The nanobody covered the edge of a small sheet, a neighboring helix and an acidic stretch on its target, a HeH/LEM domain-containing protein. Both the structures and the effects on binding described here came from computation, and neither was tested by experiment.

Target sequence: MFFRIEKQNEQLVVHQSTLSEHESLGWVVLGPEETKKDDKGLSALKVEELKTMLTEKGIDFDPRAKKDDLIALLSEES

Starting nanobody: QVQLQESGGGLVQPGGSLRLSCIASGRIGSVDLMGWFRQVPGKERTFVSGIEWEEGDTYYVNSVKGRFTISRDRAKNTVYLQMNSLKPEDTAVYYCAAFRSYIYKYYWGQGTQVTVSS

This is the structural model for those sequences.
Amino acid sequence: MFFRIEKQNEQLVVHQSTLSEHESLGWVVLGPEETKKDDKGLSALKVEELKTMLTEKGIDFDPRAKKDDLIALLSEES
Amino acid sequence: QVQLQESGGGLVQPGGSLRLSCIASGRIGSVDLMGWFRQVPGKERTFVSGIEWEEGDTYYVNSVKGRFTISRDRAKNTVYLQMNSLKPEDTAVYYCAAFRSYIYKYYWGQGTQVTVSS
């Protein structure tokens, strides 16, 4: 689980294992967050990558679908 | 959609206890984490505690560790926050939240006021 933290108008996203240490340095925890470009964060993927994932899972999608719509399909798969 | 209904806020003296509850309804099966946030007027809403819905792992900010305990009852779709040894600095509106990490989406309750004062 990753968390968004803030100090003096600067924001970072950190792994939960470092959360307590960052708080000790004066960072305030804003809440859970997915990092861009990690394997847990779909929002960090390009549209073409999301379409590839949907195709591999056998999920139909509109070729004109927006990024958020593609992410929603991957998140709601049953 | 996920709907959240909070309860359990109130006025308490320093050192006292409160138990917050939050009942969730809707598409809760896709929620990764449920938890509590708090907001003081003029400041941004900040994280207090969370529990992973499926795995049960818990998270606490340093200021509440050892005093607050988060738990869940998956059969009742309810998350609880047991707040002990309350301090005046815990005074805030507490919001229940549900988080879906894949789409970075928060769902929020209406908020419940917690006031810790002599």
């Amino acid at each position: 689980m990753f968390f968004r933290i803030e100090k003096q108008n600067e924001q970072l996203v950190v792994h939960q294992s470092t959360l307590s240490e960052h708080e000790s340095l004066g960072w305030v925890v804003l809440g859970p967050e997915e990092t861009k470009k990690d394997d847990k964060g779909l929002s960090a993927l390009k549209v073409e990558e999301l379409k590839t994932m949907l195709t591999e899972k056998g999920i139909d999608f509109d070729p004109r679908a927006k990024k958020d719509d593609l992410i929603a399909l991957l998140s709601e798969e049953s | 959609q996920v709907q959240l209904q909070e309860s359990g806020g109130g006025l308490v003296q320093p050192g006292g206890s409160l138990r917050l509850s939050c009942i969730a309804s809707g598409r809760i099966g896709s929620v990764d984490l449920m938890g509590w946030f708090r907001q003081v007027p003029g400041k941004e809403r900040t994280f207090v505690s969370g529990i992973e819905w499926e795995e049960g792992d818990t998270y606490y900010v340093n200021s509440v560790k050892g005093r607050f305990t988060i738990s869940r009852d998956r059969a009742k779709n309810t998350v609880y926050l047991q707040m002990n040894s309350l301090k005046p600095e815990d005074t805030a509106v507490y919001y229940c939240a549900a988080f879906r990490s894949y789409i970075y989406k928060y769902y929020w309750g209406q908020g419940t006021q917690v006031t810790v004062s002599s």

Numbering runs sequentially along each chain rather than by an antibody scheme, and mutations always refer to the binder. At the start, framework F47 lay against target F3, V29, G31 and P32, while N62 hydrogen-bonded to target S20 and E23. CDR1 and CDR2 met the target's N-terminus, and CDR3 reached its P32 and E33. Each candidate was compared with the baseline, the best design up to that point.

## Candidate 1

The short version for R27Y+F99M+Y106I: binding was predicted to be worse. In CDR3, F99 and Y106 had both rested on target P32, whereas R27 in CDR1 had no stable contact. Losing two rings from the proline may have hurt, but no reliable pose emerged to confirm it.

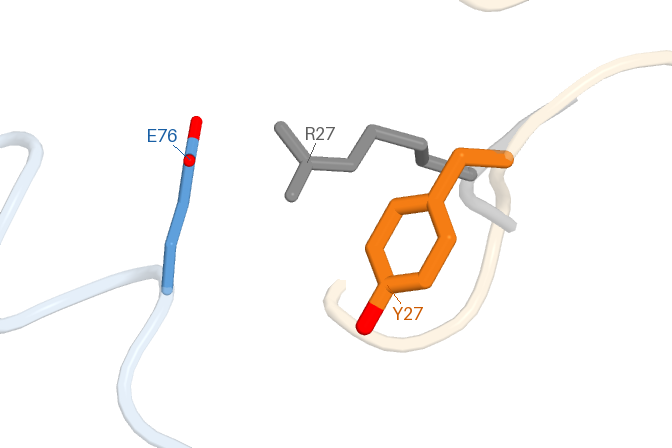
R27Y overlaid on the earlier pose near target E76, with the old side chain gray, the new one orange and target residues blue. Dashes in these pictures mark polar contacts in a single prediction; a bond that most other predictions lack is treated as absent in the text.

## Candidate 2

The R100T+S101T+I103W variant probably bound worse, by prediction. These CDR3 positions had only grazed target E34, S75 and E76. The variant could not be placed with confidence, and such light contacts left the loss unexplained.

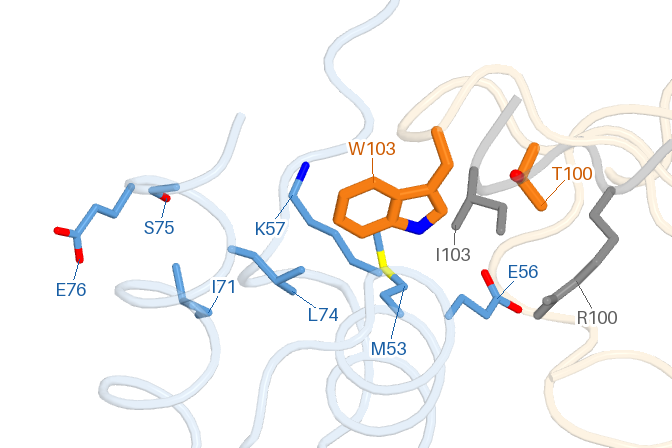
I103W and R100T with target M53, K57, S75 and E76.

## Candidate 3

Y59G+I103V+Y104M appeared to impair predicted binding severely. Glycine removed the CDR2 ring covering target M1, F3 and Q16, and methionine could not replace Y104's hydroxyl-bearing ring, which had hydrogen-bonded to target E33. I103 had been peripheral. Either ring might have mattered, though the new pose was too uncertain to say.

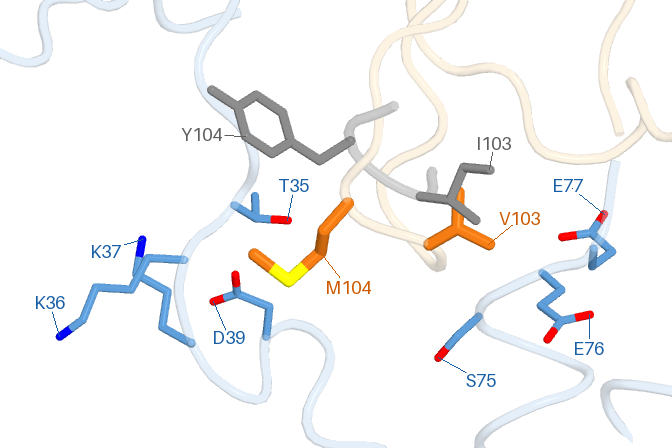
Y104M and I103V with target T35, K37, S75 and E76.

## Candidate 4

For M34I+Y59H, the short version was better predicted binding, and it became the baseline. The smaller H59 ring kept target F3 and Q16 but let go of M1. CDR1 position 34 had no lasting contact before or after, so any effect there was presumably indirect. The contacts did not explain the gain.

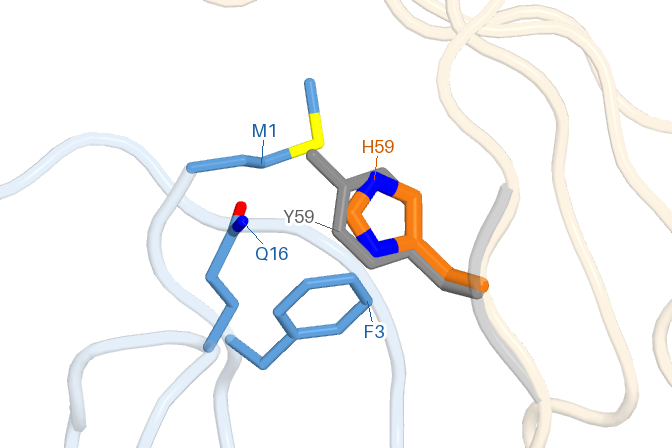
Y59H with target M1, F3 and Q16, the old binder overlaid on the new pose.

## Candidate 5

The Y102Q+K105N variant bound about equally in the prediction, and the baseline stayed. As the pose shifted, position 102 gave up packing on target M53 and merely brushed K40, while N105 found a hydrogen bond to target K57. These CDR3 changes may have offset each other.

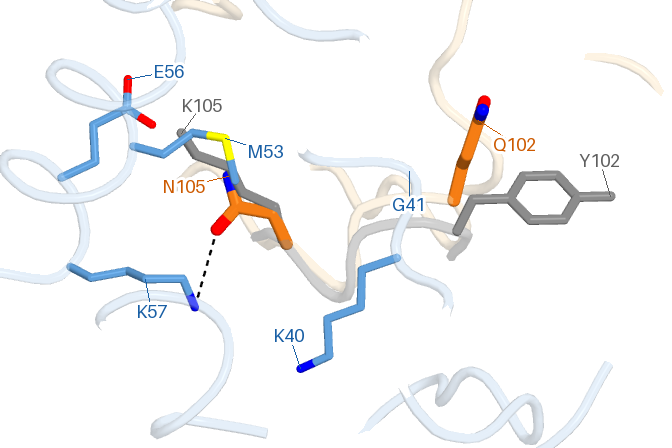
Y102Q and K105N with target K40, M53 and K57, the old binder overlaid on the new pose.

## Candidate 6

H59Y+F99Y appeared to have no effect on predicted binding and was not kept. Y59 regained target M1 and hydrogen-bonded to Q16. Y99 preserved the packing on target P32 and E33 and added a bond to the E34 backbone. Exposed hydrogen bonds compete with water, which may be why they brought no net gain.

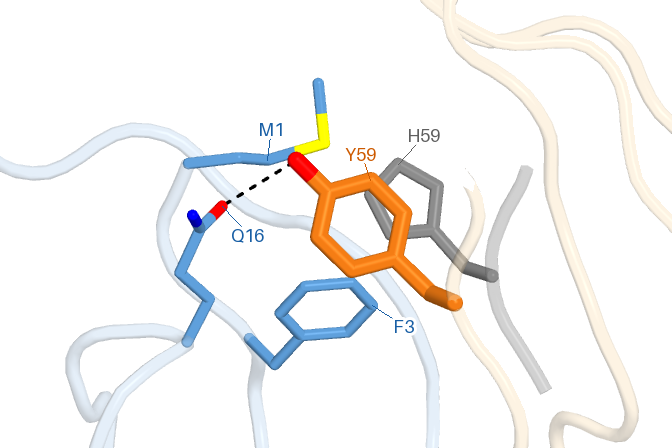
H59Y with target M1, F3 and Q16.

## Candidate 7

In short, S30A+Y104G+Y106K was expected to bind worse. G104 largely abandoned target E34, where the baseline's tyrosine had packed, and K106 lost both the packing on target P32 and the bond to its backbone. A30 in CDR1 only skimmed target K57, so the missing CDR3 rings seemed the likelier cause.

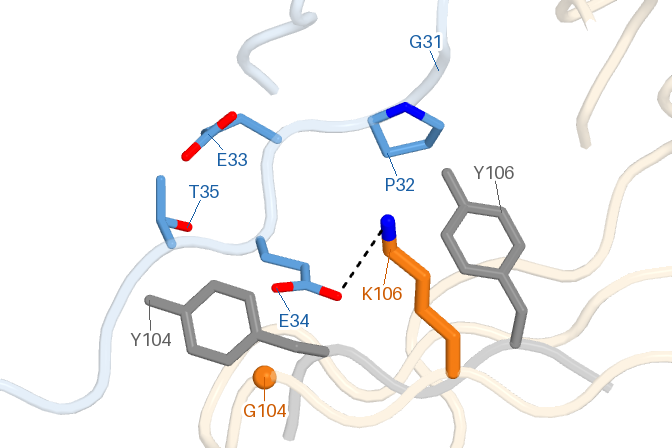
Y104G and Y106K with target P32, E33 and E34.

## Candidate 8

The F99N+Y104R+Y107R variant was modelled as a weaker binder. Small, polar N99 hardly reached target P32, and R104 found no stable partner. R107 exchanged tyrosine's packing and hydrogen bond at target E77 for a salt bridge, which apparently could not make up for the lost aromatic surface.

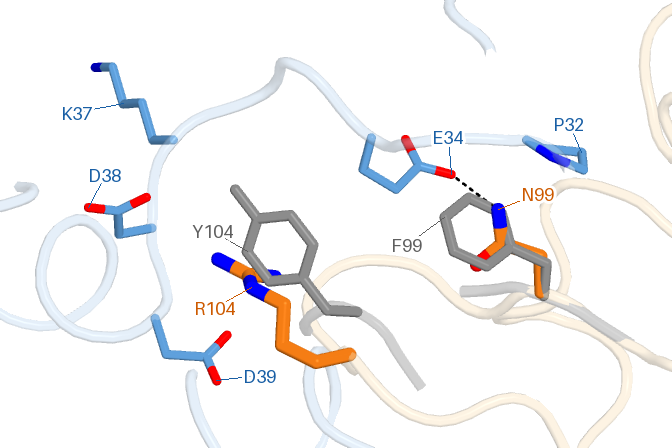
Y104R and F99N with target P32, E34 and K37, the old binder overlaid on the new pose.

## Candidate 9

F99L+Y106R+Y107L appeared to impair computed binding. L99 still touched target P32, and R106 kept the bond to its backbone while pairing with target E34. However, R106 no longer packed on the proline, L107 left target E77, and Y104 left E34 as the pose moved. The backbone bond alone seemed a poor substitute for a ring.

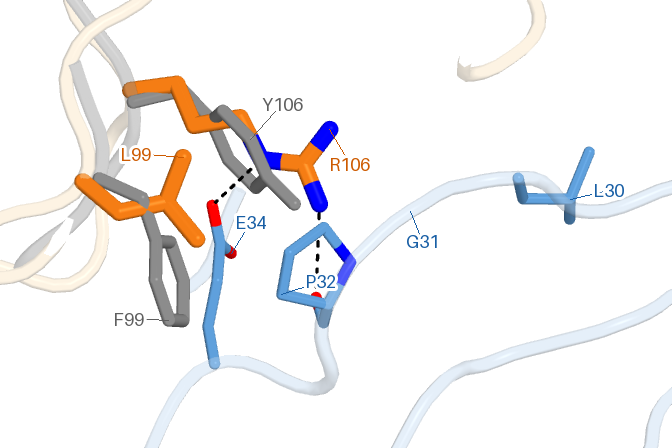
Y106R and F99L with target P32 and E34, the old binder overlaid on the new pose.

## Candidate 10

The short version for G29Y+S30N+I103V: likely no change in predicted binding, so the baseline stood. In CDR1, Y29 settled against target K57 and N30 stayed out of contact. V103 met target S75 as isoleucine had. This outer rim seemed to tolerate changes without rewarding them.

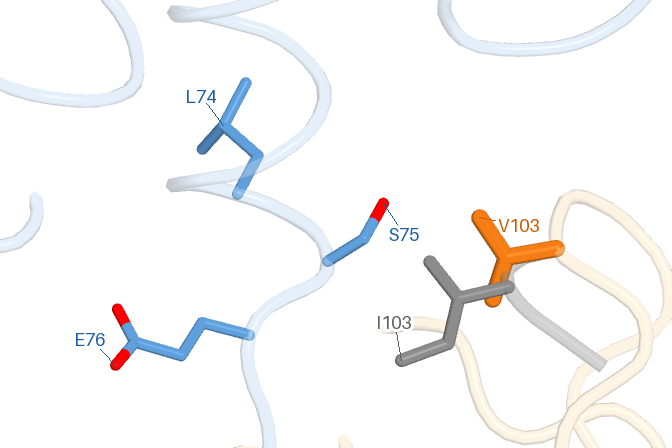
I103V with target L74, S75 and E76.

## Candidate 11

The H59Y+F99Y+R100D variant was predicted to bind far worse. It differed from the neutral candidate 6 only by R100D, which implicated that charge reversal. D100 formed a salt bridge with target K57, but arginine's bond to the target E76 backbone disappeared, Y99 lost target E33, and Y106 stopped packing on P32. The new pairing may have pulled CDR3 out of position.

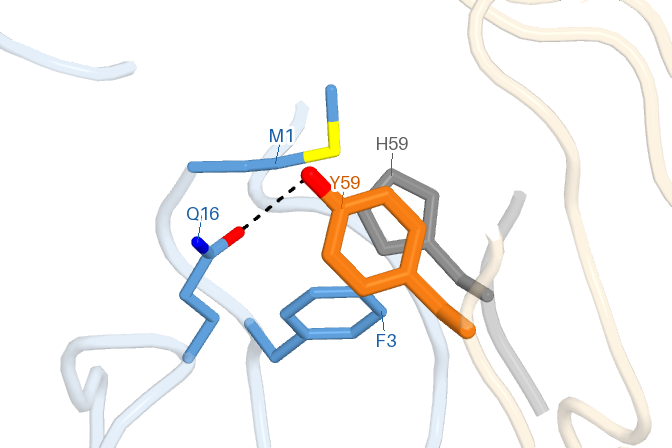
H59Y with target M1, F3 and Q16.

## Candidate 12

S101R+Y102W appeared to leave predicted binding unchanged and was set aside. R101 turned a glancing contact with target E34 into a salt bridge, and W102 spread from target M53 onto L42 and L45. The contacts did not reveal why this brought no benefit.

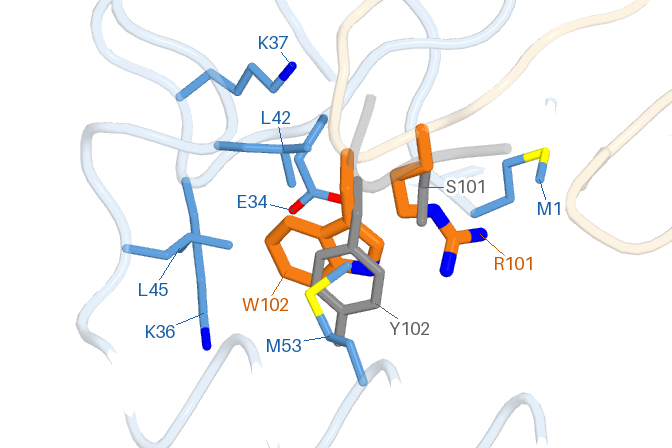
Y102W and S101R with target E34, L42, L45 and M53.

## Candidate 13

Briefly, S101A+Y104K+K105E gave better predicted binding and became the baseline. K104 replaced packing on target E34 with salt bridges to E33 and E34, a natural match for this acidic stretch. Compact A101 fitted against target E34 and T35, and binder D32 also reached T35. E105 made no stable contact. The credit could not be divided among the mutations.

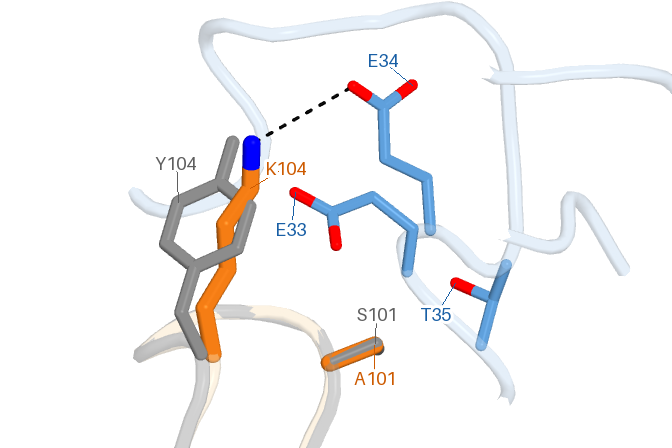
Y104K and S101A with target E33, E34 and T35, the old binder overlaid on the new pose.

## Candidate 14

The Y102I+E105D+Y106Q variant bound far worse in the model. I102 moved from target L45 and M53 to G41 and L42, and D105 paired with target K57, but Q106 lost hold of P32. Binder D32, E44 and F47 also lost packing on target T35, L30 and P32, respectively, suggesting that the disturbance spread beyond CDR3.

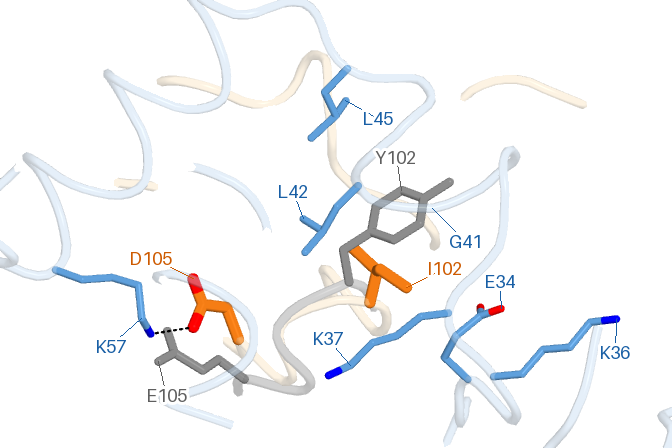
Y102I and E105D with target G41, L42, L45 and K57.

## Candidate 15

Y102Q+I103P+K104R appeared to improve predicted binding, and the baseline took on all of them. Q102 and P103 withdrew from target L45 and M53, so that patch seemed dispensable. R104 packed on target E33 and formed a salt bridge with it, despite the like charge of target R4 nearby. Proline may have stiffened the loop. Arginine had found no partner in candidate 8, so its role probably depended on its neighbors.

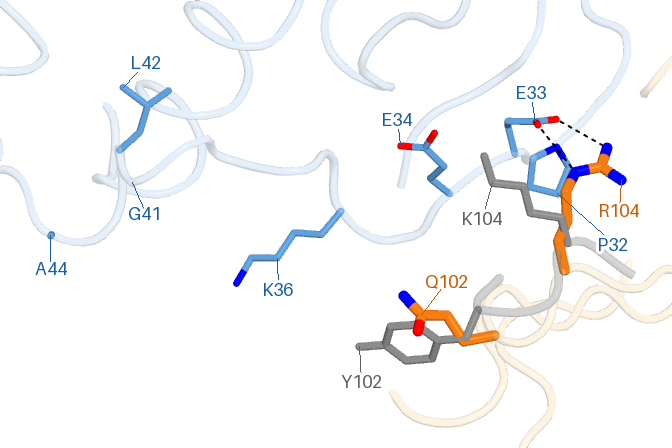
K104R and Y102Q with target E33, E34 and L42.

## Candidate 16

The short version for H59Y+R104Y+Y106F was weaker predicted binding. Y59 again reached target M1 and bonded to Q16. Y104 packed on target E33 and E34 without a salt bridge, and F106 stayed on P32 but lacked the hydroxyl to bond to its backbone. Those polar losses plausibly mattered, as did binder D32 and A101 leaving target T35, and L33 leaving P32.

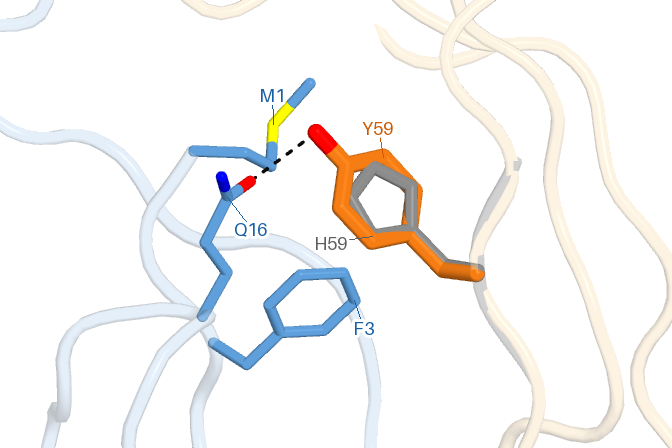
H59Y with target M1, F3 and Q16, the old binder overlaid on the new pose.

## Candidate 17

The D32E+R104K+Y106W variant was computed to bind far worse. K104 kept the salt bridge to target E33 without arginine's packing, and W106 covered target P32 without the backbone bond. The pose shifted, taking both the longer E32 in CDR1 and A101 off target T35. Even conservative swaps seemed to upset a close fit.

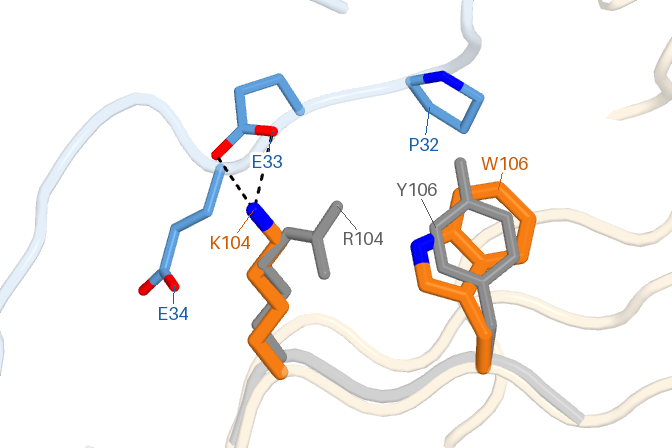
R104K and Y106W with target P32, E33 and E34, the old binder overlaid on the new pose.

## Candidate 18

E52L+A101L appeared to weaken predicted binding sharply. L52 in CDR2 still touched target M1, but L101 sat on target E34 instead of T35, which binder D32 also lost. Leucine may have fitted this arrangement poorly, though an earlier baseline had tolerated arginine at 101 and E52L could share the blame.

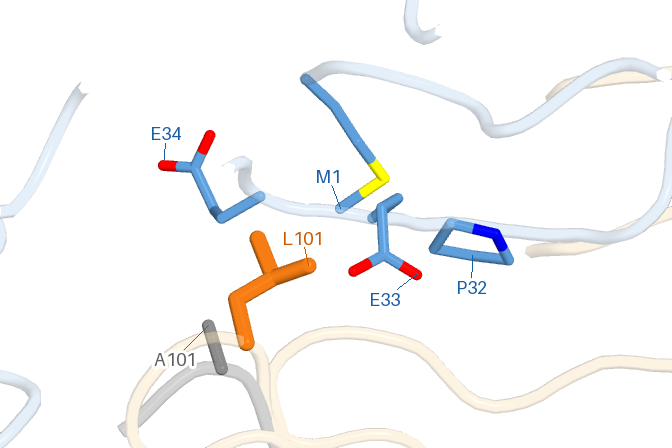
A101L with target P32, E33 and E34, the old binder overlaid on the new pose.

## Candidate 19

In short, F99L+R104H was predicted to bind far worse. L99 kept target P32 but lost E33, and H104, usually uncharged, touched target E33 and E34 without a salt bridge. Although H59 gained target M1, Y106 stopped packing on P32, and binder D32 and A101 left T35. The CDR3 contacts seemed to depend on one another.

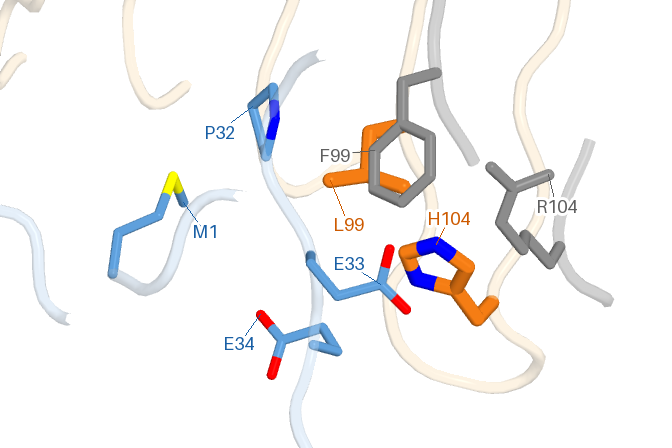
R104H and F99L with target P32, E33 and E34.

## The resulting design

Candidate 15 was the best overall, with a confidently modelled interface and far better predicted binding than the start. It carried M34I+Y59H+S101A+Y102Q+I103P+Y104R+K105E.

Final nanobody: QVQLQESGGGLVQPGGSLRLSCIASGRIGSVDLIGWFRQVPGKERTFVSGIEWEEGDTHYVNSVKGRFTISRDRAKNTVYLQMNSLKPEDTAVYYCAAFRAQPREYYWGQGTQVTVSS

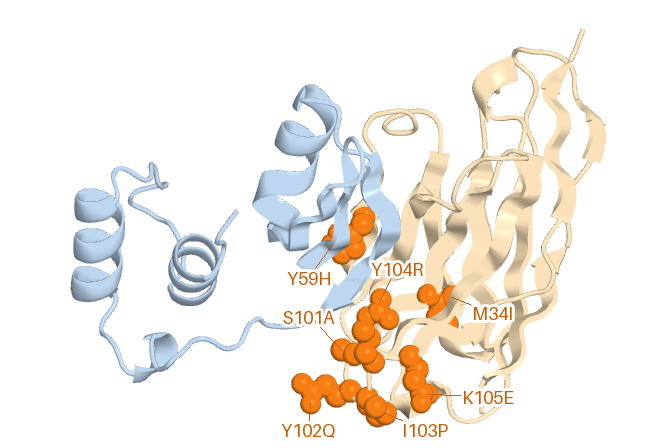
The final complex, with the target pale blue, the binder pale orange and side chains that differ from the start as orange spheres.

The predictions favored a binder centered on target P32 to T35. That meant an aromatic ring at 99 and tyrosine at 106, which both covered target P32 and bonded to its backbone. It also meant a positive side chain at 104 facing target E33, with D32 and a small A101 against T35. Histidine at 59 suited target F3 and Q16. Framework F37, T46, F47, V61 and N62 held the target's strand edge and helix, although they were never varied.

The predictions argued against an acid at 100 and against removing the ring at 99, and every candidate that replaced Y106 fared worse. Extra contacts with target L42, L45 or K57 never came with an improvement. Because mutations arrived in groups, most of these preferences remained inferences, but together they favored a close fit around the target's proline and its acidic neighbors over a wider footprint.